Binding this site means satisfying two unlike surfaces at once. The target, an IS3 family transposase from Arthrobacter, presents helices that set greasy and aromatic residues (Trp124, Ile127, Ile138, Tyr143, Trp146) among charged ones (Glu123, Glu134, Glu142, Arg145). Beside them runs a strand, Ile42 to Gly48. A binder has to bury hydrophobic surface without leaving charges unpaired or setting like charges together. Structures and binding outcomes alike are computed here, not measured in any experiment.

Target sequence: MLNRQFETATKHTKWATDVTEFTVGASKIYVSPVLDLHDNRIVSVMAGPSPSVKMVTDGLRTAISGLAPNERPLVHSDQGFQYRHTLWQDTLRGAGLTQSMSRKGTCLDNAAMEGFFSHLKEEWFRIQQPSTVEQFHIGLTEYLRWWNSTRIQQRLGYLSPDEYLAQTLATA

The starting design is a 65-residue minibinder. Its N-terminal loop, first helix and C-terminal residue lie along the target's helices, while its first strand runs near the target's strand.

Starting binder sequence: MKILSSKEYKKKAKKVRKKMKEAGFSEKEVKDFNNLGTSIEVNDGTFSTLKIYSKNGKKSVEVEL

The predicted pose of the binder on its target:
Amino acid sequence: MLNRQFETATKHTKWATDVTEFTVGASKIYVSPVLDLHDNRIVSVMAGPSPSVKMVTDGLRTAISGLAPNERPLVHSDQGFQYRHTLWQDTLRGAGLTQSMSRKGTCLDNAAMEGFFSHLKEEWFRIQQPSTVEQFHIGLTEYLRWWNSTRIQQRLGYLSPDEYLAQTLATA
Amino acid sequence: MKILSSKEYKKKAKKVRKKMKEAGFSEKEVKDFNNLGTSIEVNDGTFSTLKIYSKNGKKSVEVEL
């Protein structure tokens, strides 16, 4: 029954990841989400003072820890130095996962992450204007909960990511 | 709600600092939040939890917000 148009018909089939930067006062904060392309859910987020290989790899390990034994998503990113690093690649290989990379803005999979970053910045960061790093982390956590649980999206038939996943699981 | 009032921020910040102290973070570490190796981690797809690591990585705490 499943064919190539159902390659993302279930959760944990394909993930996207990238890093974006925020400025709060004199501090830089980097945010590295893992996004499930099936339901547009945020699976994990690391946020911290530098866009290190360790940060993105720790986020990947957190996302991997939530996988069932038969779930082996393809992990897609741009060609950033983090994703070309052996720590990242060895982590994927140790978990039996496949890596995919493309130039920024040349693949629809990158577009989903870029869209998320745009919404995060426009719908939360520029409105909330957190004044401290602590406020940034607290507010980001609340936005991500809202994104998954509540934010309706046209691509999902005007369901939130959590609602879309629940509907898909119920009809499977 | 994606936008927090000042009151909501203060309540959540108090909870974060309390949980950090309970997990053995020092007063200096709590005050120097920006200098910690801090992150938001999600194990099951919920983002209600903020995870905070000490600088040396030996301590961590998860706080449900």
């Amino acid at each position: 029954m499943l064919n190539r148009q159902f390659e993302t018909a279930t959760k944990h089939t394909k993930w996207a990841t990238d890093v974006t930067e925020f400025t709060v006062g004199a501090s830089k904060i980097y945010v590295s989400p893992v996004l499930d392309l099936h339901d547009n859910r945020i699976v994990s987020v690391m946020a911290g003072p530098s866009p290190s290989v360790k940060m993105v790899t720790d986020g990947l390990r957190t996302a991997i820890s939530g996988l069932a034994p038969n779930e082996r998503p393809l992990v897609h990113s741009d060609q950033g130095f983090q994703y070309r690093h052996t720590l990242w690649q060895d982590t994927l290989r140790g978990a039996g996962l496949t890596q995919s990379m493309s130039r920024k803005g040349t693949c629809l999979d990158n577009a989903a992450m870029e869209g998320f970053f745009s919404h995060l910045k426009e719908e939360w960061f520029r409105i909330q204007q957190p004044s401290t790093v602590e406020q940034f982390h607290i507010g980001l956590t609340e936005y991500l909960r809202w994104w998954n649980s509540t934010r309706i999206q046209q691509r999902l038939g005007y369901l939130s990511p959590d609602e879309y996943l629940a509907q898909t699981l119920a009809t499977a | 709600m994606k936008i927090l009032s000042s009151k909501e921020y203060k309540k959540k910040a108090k909870k974060v600092r309390k949980k950090m102290k309970e997990a053995g973070f020092s007063e200096k570490e709590v005050k120097d939040f920006n200098n910690l190796g801090t992150s938001i981690e999600v194990n099951d797809g919920t983002f209600s939890t903020l995870k905070i690591y000490s600088k040396n990585g030996k301590k961590s705490v998860e706080v449900e917000l």

The first candidate carries Lys2→Leu + Leu65→Phe. In the baseline, the binder's loop residue Lys2 lies against the target's Glu123, Tyr143 and Trp146. Leu65, at the C-terminus, covers Ile138 and Thr141, and its backbone hydrogen-bonds to Arg145. The candidate ranks level with the baseline, which stays in place. Leu2 keeps the two aromatic contacts but loses Glu123, and Phe65 adds Glu142 while keeping the backbone bond. One hydrophobic residue replacing another at 65 probably changes little.

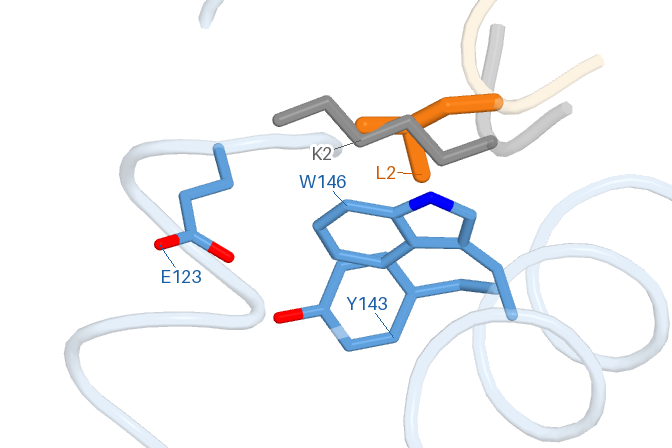
Lys2→Leu on the binder, with the old side chain gray, the new one orange and the target's Glu123, Tyr143 and Trp146 blue. Each close-up shows one of several predicted models, with close polar atoms joined by dashes; the text counts only contacts that most of the models share.

Next comes Phe33→Asn + Glu41→Lys + Gly45→Tyr. Phe33, in a loop, contacts the target's Val133, Glu134 and His137; Glu41, on the first strand, rests against Met46; Gly45 only grazes Arg41 and Asn148. The calculation strongly disfavors this candidate, so the baseline is unchanged. Asn33 retains only marginal contact, Lys41 just reaches Val43, and Tyr45 settles on nothing. Loss of the aromatic surface at 33 is a likely contributor, though the three changes are not separated.

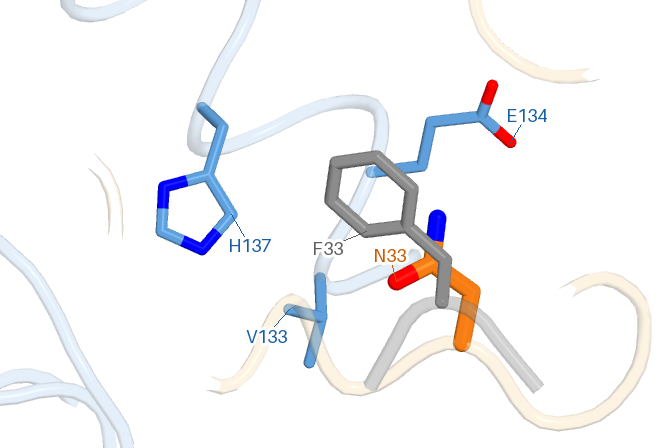
Phe33→Asn on the binder, beside the target's Val133, Glu134 and His137.

Another candidate combines Lys2→Arg + Leu4→Phe + Glu41→Tyr. Lys2 and Glu41 have the contacts already described; Leu4, in the N-terminal loop, touches Glu142 and hydrogen-bonds to Gln128 through its backbone. Predicted affinity is essentially unchanged, and the baseline stands. Phe4 keeps that bond and gains Ile138, but Arg2 is left with fleeting contacts and Tyr41 with none. The binder's Met1 moves onto Trp124, Glu142 and Tyr143, which may offset the losses.

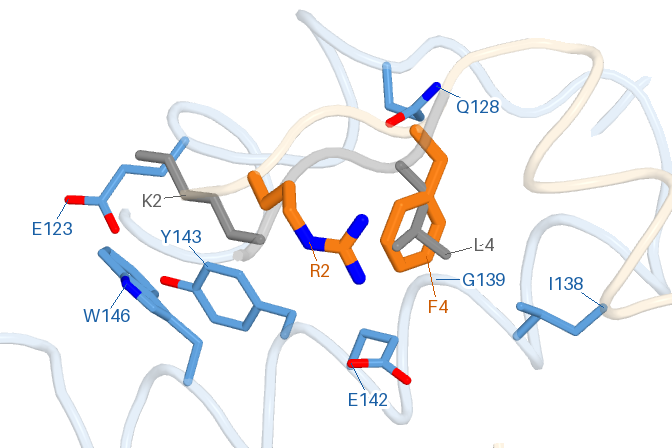
Lys2→Arg and Leu4→Phe on the binder, near target residues including Gln128, Ile138, Glu142, Tyr143 and Trp146.

With Ile3→Leu + Asn34→Phe, both changes fall in loops. Ile3 sits against the target's Trp124, Ile127 and Gln128, while Asn34 touches Val133 and hydrogen-bonds to Ser27. The modelled interface deteriorates, and the baseline is kept. Leu3 loses Trp124; Phe34 gives up both of the asparagine's contacts and lies against Glu134 instead. A greasy ring beside a charged carboxylate is a plausible weakness, but the calculation does not say which change matters more.

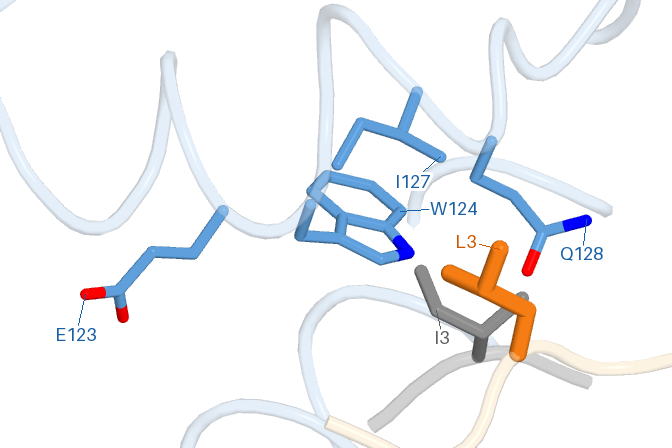
Ile3→Leu on the binder, with the target's Glu123, Trp124, Ile127 and Gln128.

The following candidate has Lys2→Ile + Asn43→Ser + Leu65→Tyr. Asn43, in a loop, has no lasting contact with the target; the other two positions contact it as before. This version is predicted to bind worse and does not replace the baseline. Ile2 keeps Tyr143 and Trp146 without Glu123, and Tyr65 trades Ile138 for Glu142. The binder's Asp44 even gains salt bridges to the target's Lys11 and Arg41. Less hydrophobic contact at 65 may count against it, but the cause remains open.

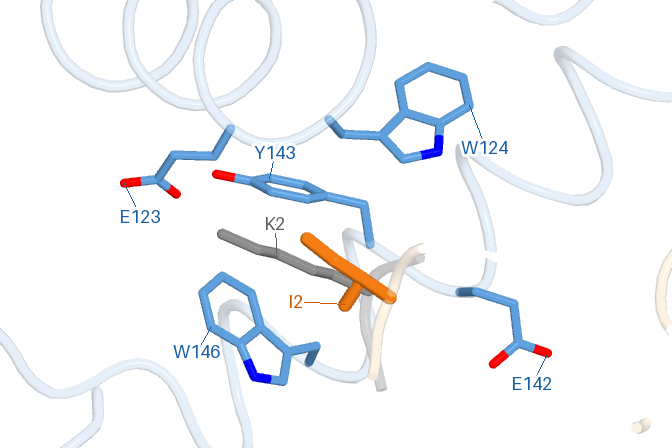
Lys2→Ile on the binder, with the target's Glu123, Trp124, Glu142, Tyr143 and Trp146.

Tyr9→Thr + Lys12→Glu changes two residues of the binder's first helix. Tyr9 covers Gln128, Gln135, Ile138 and Gly139, and its side chain hydrogen-bonds to the backbone of Gln135. Lys12 contacts Ile138 and forms a salt bridge with Glu142, despite having Arg145 nearby. Predicted affinity falls sharply; the baseline holds. Thr9 reaches only Gln135, and Glu12 only Ile138. A small side chain for a large aromatic one, plus a negative charge where a positive one paired with Glu142, probably explains much of the drop.

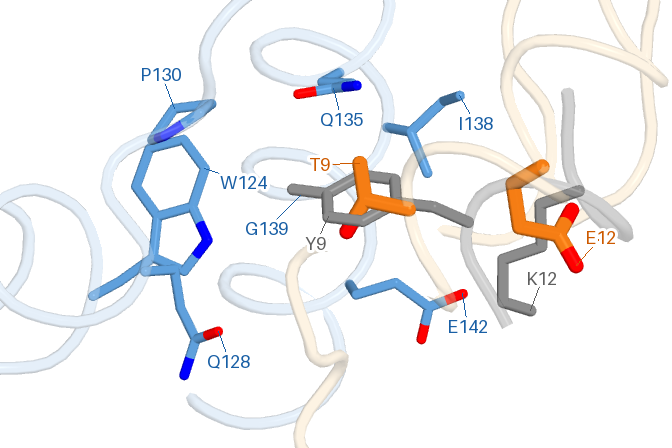
Tyr9→Thr and Lys12→Glu on the binder, with target residues including Gln128, Gln135, Ile138 and Glu142.

Lys2→Trp + Phe47→Glu returns to the N-terminal loop and adds a loop residue, Phe47, that merely brushes the target's Arg145. The calculation finds no meaningful difference, so the baseline remains. Trp2 spans Glu123, Trp124, Tyr143 and Trp146, more than lysine does, while Glu47 makes no lasting contact. The larger aromatic surface at 2 brings no visible gain in this pairing, and the contacts do not show why.

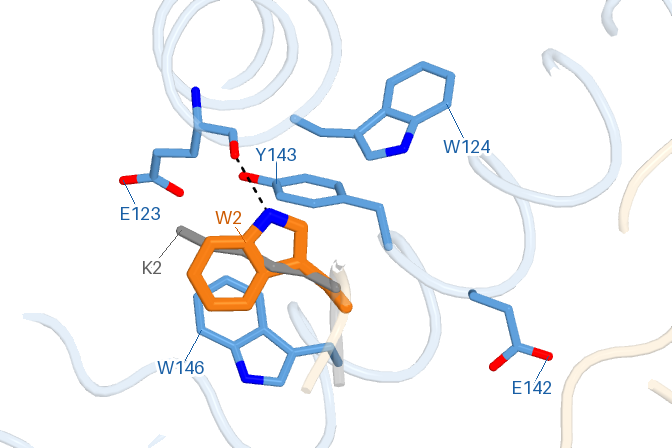
Lys2→Trp on the binder, with the target's Glu123, Trp124, Glu142, Tyr143 and Trp146.

In Leu4→Phe + Leu65→Arg, the baseline leucines touch Glu142 from position 4, and Ile138 and Thr141 from position 65. The candidate ranks far worse and is not carried forward. Phe4 holds on to Glu142 and the backbone bond to Gln128. Arg65 instead lies against the target's Arg145, and the backbone bond there disappears. Two positive charges side by side should repel. Phe4 also occurs in a candidate that ranks level, so suspicion falls on Arg65, without proof.

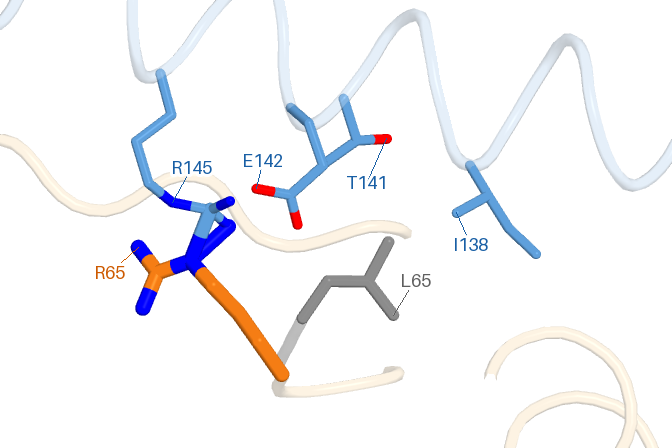
Leu65→Arg on the binder, with the target's Ile138, Thr141, Glu142 and Arg145.

Lys2→Ile + Lys12→Leu + Thr38→His touches the loop, the helix and the first strand, where Thr38 hydrogen-bonds to the target's His137. The modelled interface is weaker, and the baseline stays. Ile2 gains a backbone bond to Trp124, and His38 one to Ala47 while lying against His137. Leu12, however, keeps only Ile138. Losing the charge that pairs with Glu142 is a reasonable suspect.

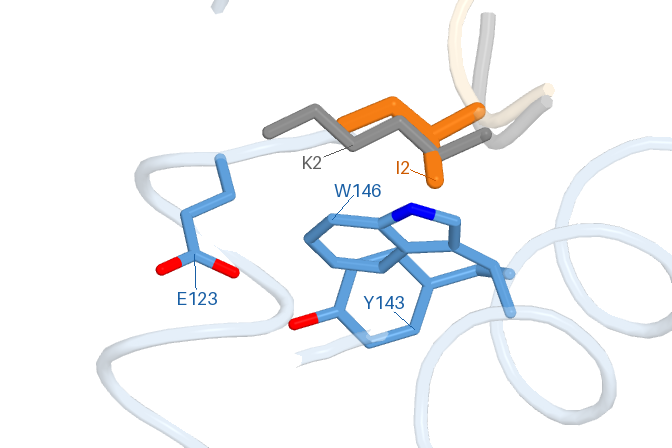
Lys2→Ile on the binder, with the target's Glu123, Tyr143 and Trp146.

Ile3→Tyr + Leu36→Gly + Phe47→Met starts from the same baseline, where Ile3 touches Trp124, Ile127 and Gln128. Leu36, on the first strand, has no lasting target contact, and Phe47 has only a marginal one. This candidate is predicted to bind better and becomes the new baseline. Tyr3 keeps all three contacts, adds Glu123, and hydrogen-bonds to that residue's backbone through its side chain. Gly36 and Met47 stay marginal. Met1 replaces Lys2 against Tyr143 and Trp146. An aromatic ring with a polar hydroxyl plausibly helps at 3, although the gain belongs to the three changes together.

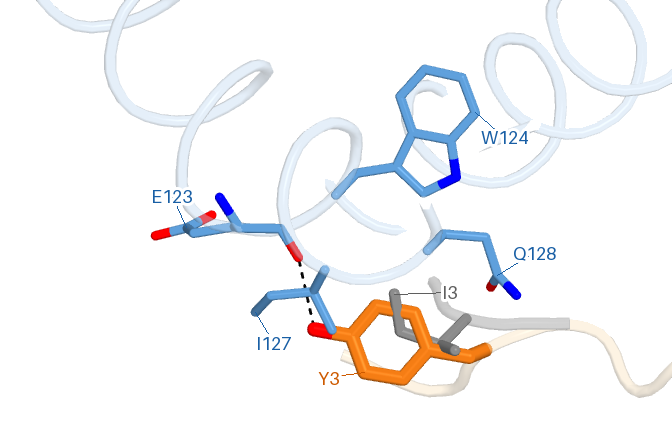
Ile3→Tyr on the binder, with the target's Glu123, Trp124, Ile127 and Gln128.

Against this new baseline, Tyr3→Gln + Met47→Val alters the tyrosine just described and the marginal methionine. The ranking hardly moves, so the baseline is retained. Gln3 preserves the side-chain bond to the Glu123 backbone and the contacts with Ile127 and Gln128, but gives up Trp124. Val47 touches nothing lastingly. The retained polar bond may compensate for the lost ring.

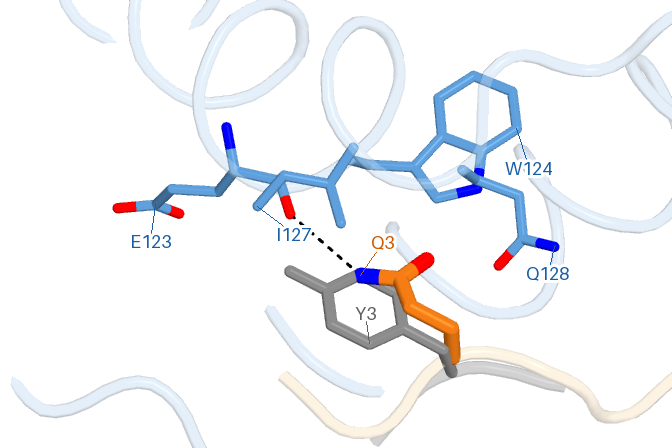
Tyr3→Gln on the binder, with the target's Glu123, Trp124, Ile127 and Gln128.

Ser48→Thr + Leu65→Gln pairs a second-strand residue that skims Thr141 and Arg145 with the C-terminal leucine on Ile138 and Thr141. The calculation disfavors the pair, leaving the baseline in place. Thr48 behaves like serine, whereas Gln65 keeps Thr141 and loses Ile138. A polar amide is likely a poorer match than leucine for this greasy contact.

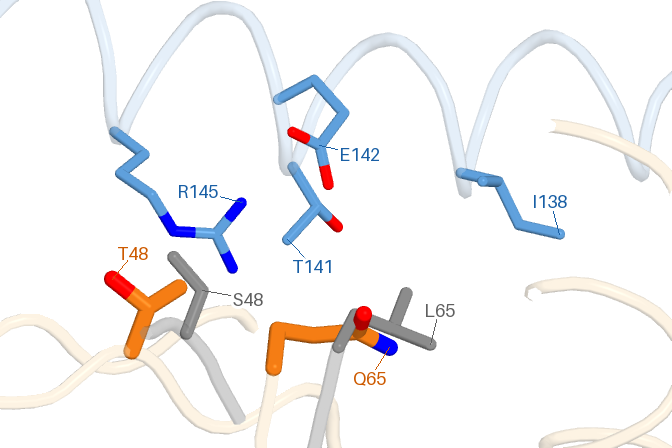
Ser48→Thr and Leu65→Gln on the binder, with the target's Ile138, Thr141, Glu142 and Arg145.

Met1→Leu + Leu4→Arg changes two N-terminal loop residues: Met1, on Tyr143 and Trp146, and Leu4, on Glu142. Predicted affinity falls, and the baseline does not change. Yet Leu1 reaches Glu123 and Trp124 as well, and Arg4 forms a salt bridge with Glu142. Tyr3 does lose Trp124, but the contacts as a whole do not account for the result.

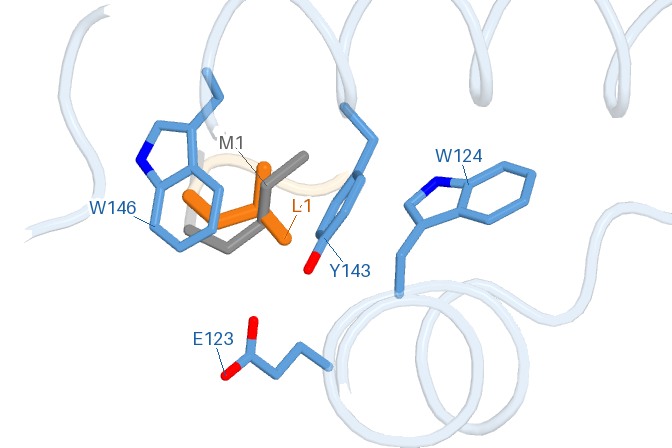
Met1→Leu on the binder, with the target's Glu123, Trp124, Tyr143 and Trp146.

Met1→Arg + Asn34→Ser replaces the same methionine and the loop asparagine, which now touches Pro49 and Val133. The candidate ranks better and becomes the baseline. Arg1 only skims Trp146, and Ser34 has no lasting contact. Lys2 returns to Tyr143 and Trp146, while Tyr9 gains a side-chain hydrogen bond to Glu134. That rearrangement may help, but the contacts do not divide the gain between the two changes.

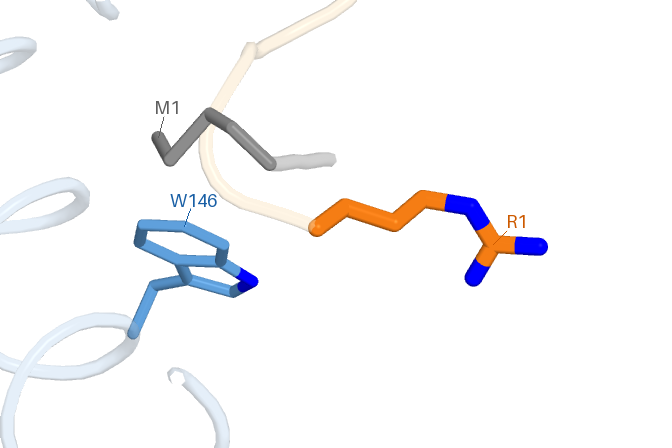
Met1→Arg, with the old binder laid onto the new pose and the target's Trp146 drawn.

Lys2→Met + Tyr3→Ile + Ala13→Val now alters two loop residues, on the Tyr143/Trp146 pair and on Trp124, Ile127 and Gln128, together with a helix residue that lightly meets Glu134 and Ile138. The result is a near tie, and the baseline persists. Met2 and Ile3 keep their predecessors' hydrophobic contacts, though the bond from Tyr3 to the Glu123 backbone is gone. Val13 gains firmer contact with Glu134 and Ile138, which may offset that loss.

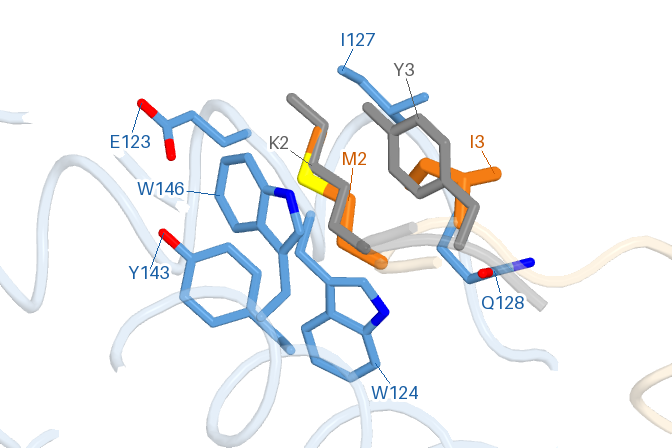
Lys2→Met and Tyr3→Ile on the binder, with target residues including Glu123, Trp124, Ile127, Tyr143 and Trp146.

Tyr3→Phe + Ala13→Ile again modifies the loop tyrosine and the lightly engaged helix alanine. It ranks worse, so the baseline is untouched. The binder shifts: Phe3 keeps Trp124 and Ile127 but loses Gln128 and the hydroxyl's bond, and Ile13 settles on Glu134 and Ile138. The missing hydroxyl cannot be the whole explanation, since Ile3 lacks it too and ranks level; the contacts leave the cause unsettled.

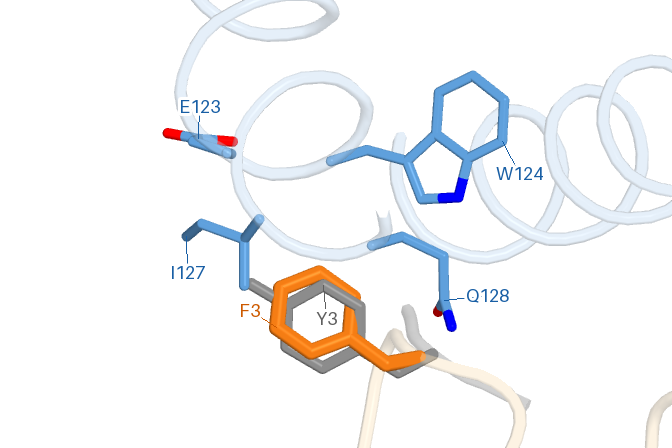
Tyr3→Phe on the binder, with the target's Glu123, Trp124, Ile127 and Gln128.

Lys2→Arg + Tyr3→Glu + Gly37→Lys changes the two loop residues again, plus a first-strand glycine that grazes Ala47, Gly48 and Pro49. This candidate is predicted to bind worse than the baseline, which remains. The pose shifts, Arg2 keeps only Trp146, and Glu3 has just slight contact with Glu123, Ile127 and Gln128. A negative side chain near the target's Glu123 is a likely liability, though the other changes may contribute.

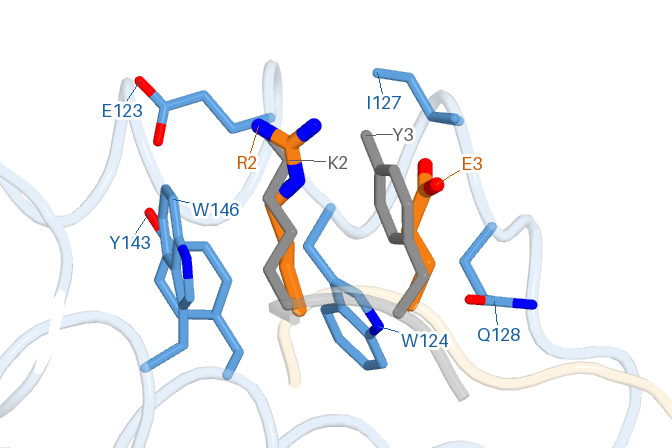
Lys2→Arg and Tyr3→Glu on the binder, with target residues including Glu123, Trp124, Ile127, Tyr143 and Trp146.

The overall best is therefore the candidate that adds Met1→Arg + Asn34→Ser to Ile3→Tyr + Leu36→Gly + Phe47→Met. It is predicted to bind far better than the starting design.

Final binder sequence: RKYLSSKEYKKKAKKVRKKMKEAGFSEKEVKDFSNGGTSIEVNDGTMSTLKIYSKNGKKSVEVEL

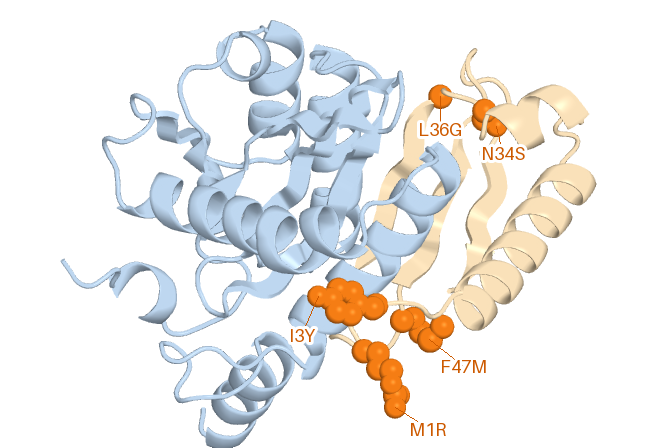
The whole final complex, with the target pale blue, the binder pale orange and the side chains that differ from the start shown as orange spheres.

For this target, the predictions favor a binder that covers the helices' greasy patches and matches the charges between them. Position 3 sits over Trp124, Ile127 and Gln128. Tyrosine is in the best design, but glutamine and isoleucine rank level in combination, so neither the ring nor the hydroxyl is proven essential; glutamate looks unwise beside Glu123. Position 2 tolerates several side chains against Tyr143 and Trp146, and a larger one brings no clear benefit.

On the first helix, the predictions favor a large aromatic at 9 and a positive charge at 12, near Glu142. Both candidates that remove Lys12 rank worse, always alongside other changes. Arg17 pairs with Glu134 and is never varied. Position 65 suits a hydrophobic residue, leucine or phenylalanine: glutamine and tyrosine appear in weaker candidates, and arginine faces Arg145 in a much weaker one. Phe33 seems worth keeping on Val133 and His137, while phenylalanine at 34 appears only in a weaker candidate. On the first strand, Thr38, Ile40 and Val42 support the modelled contact. Above all, the predictions advise against placing like charges together, and they show that added contacts alone do not guarantee a better ranking.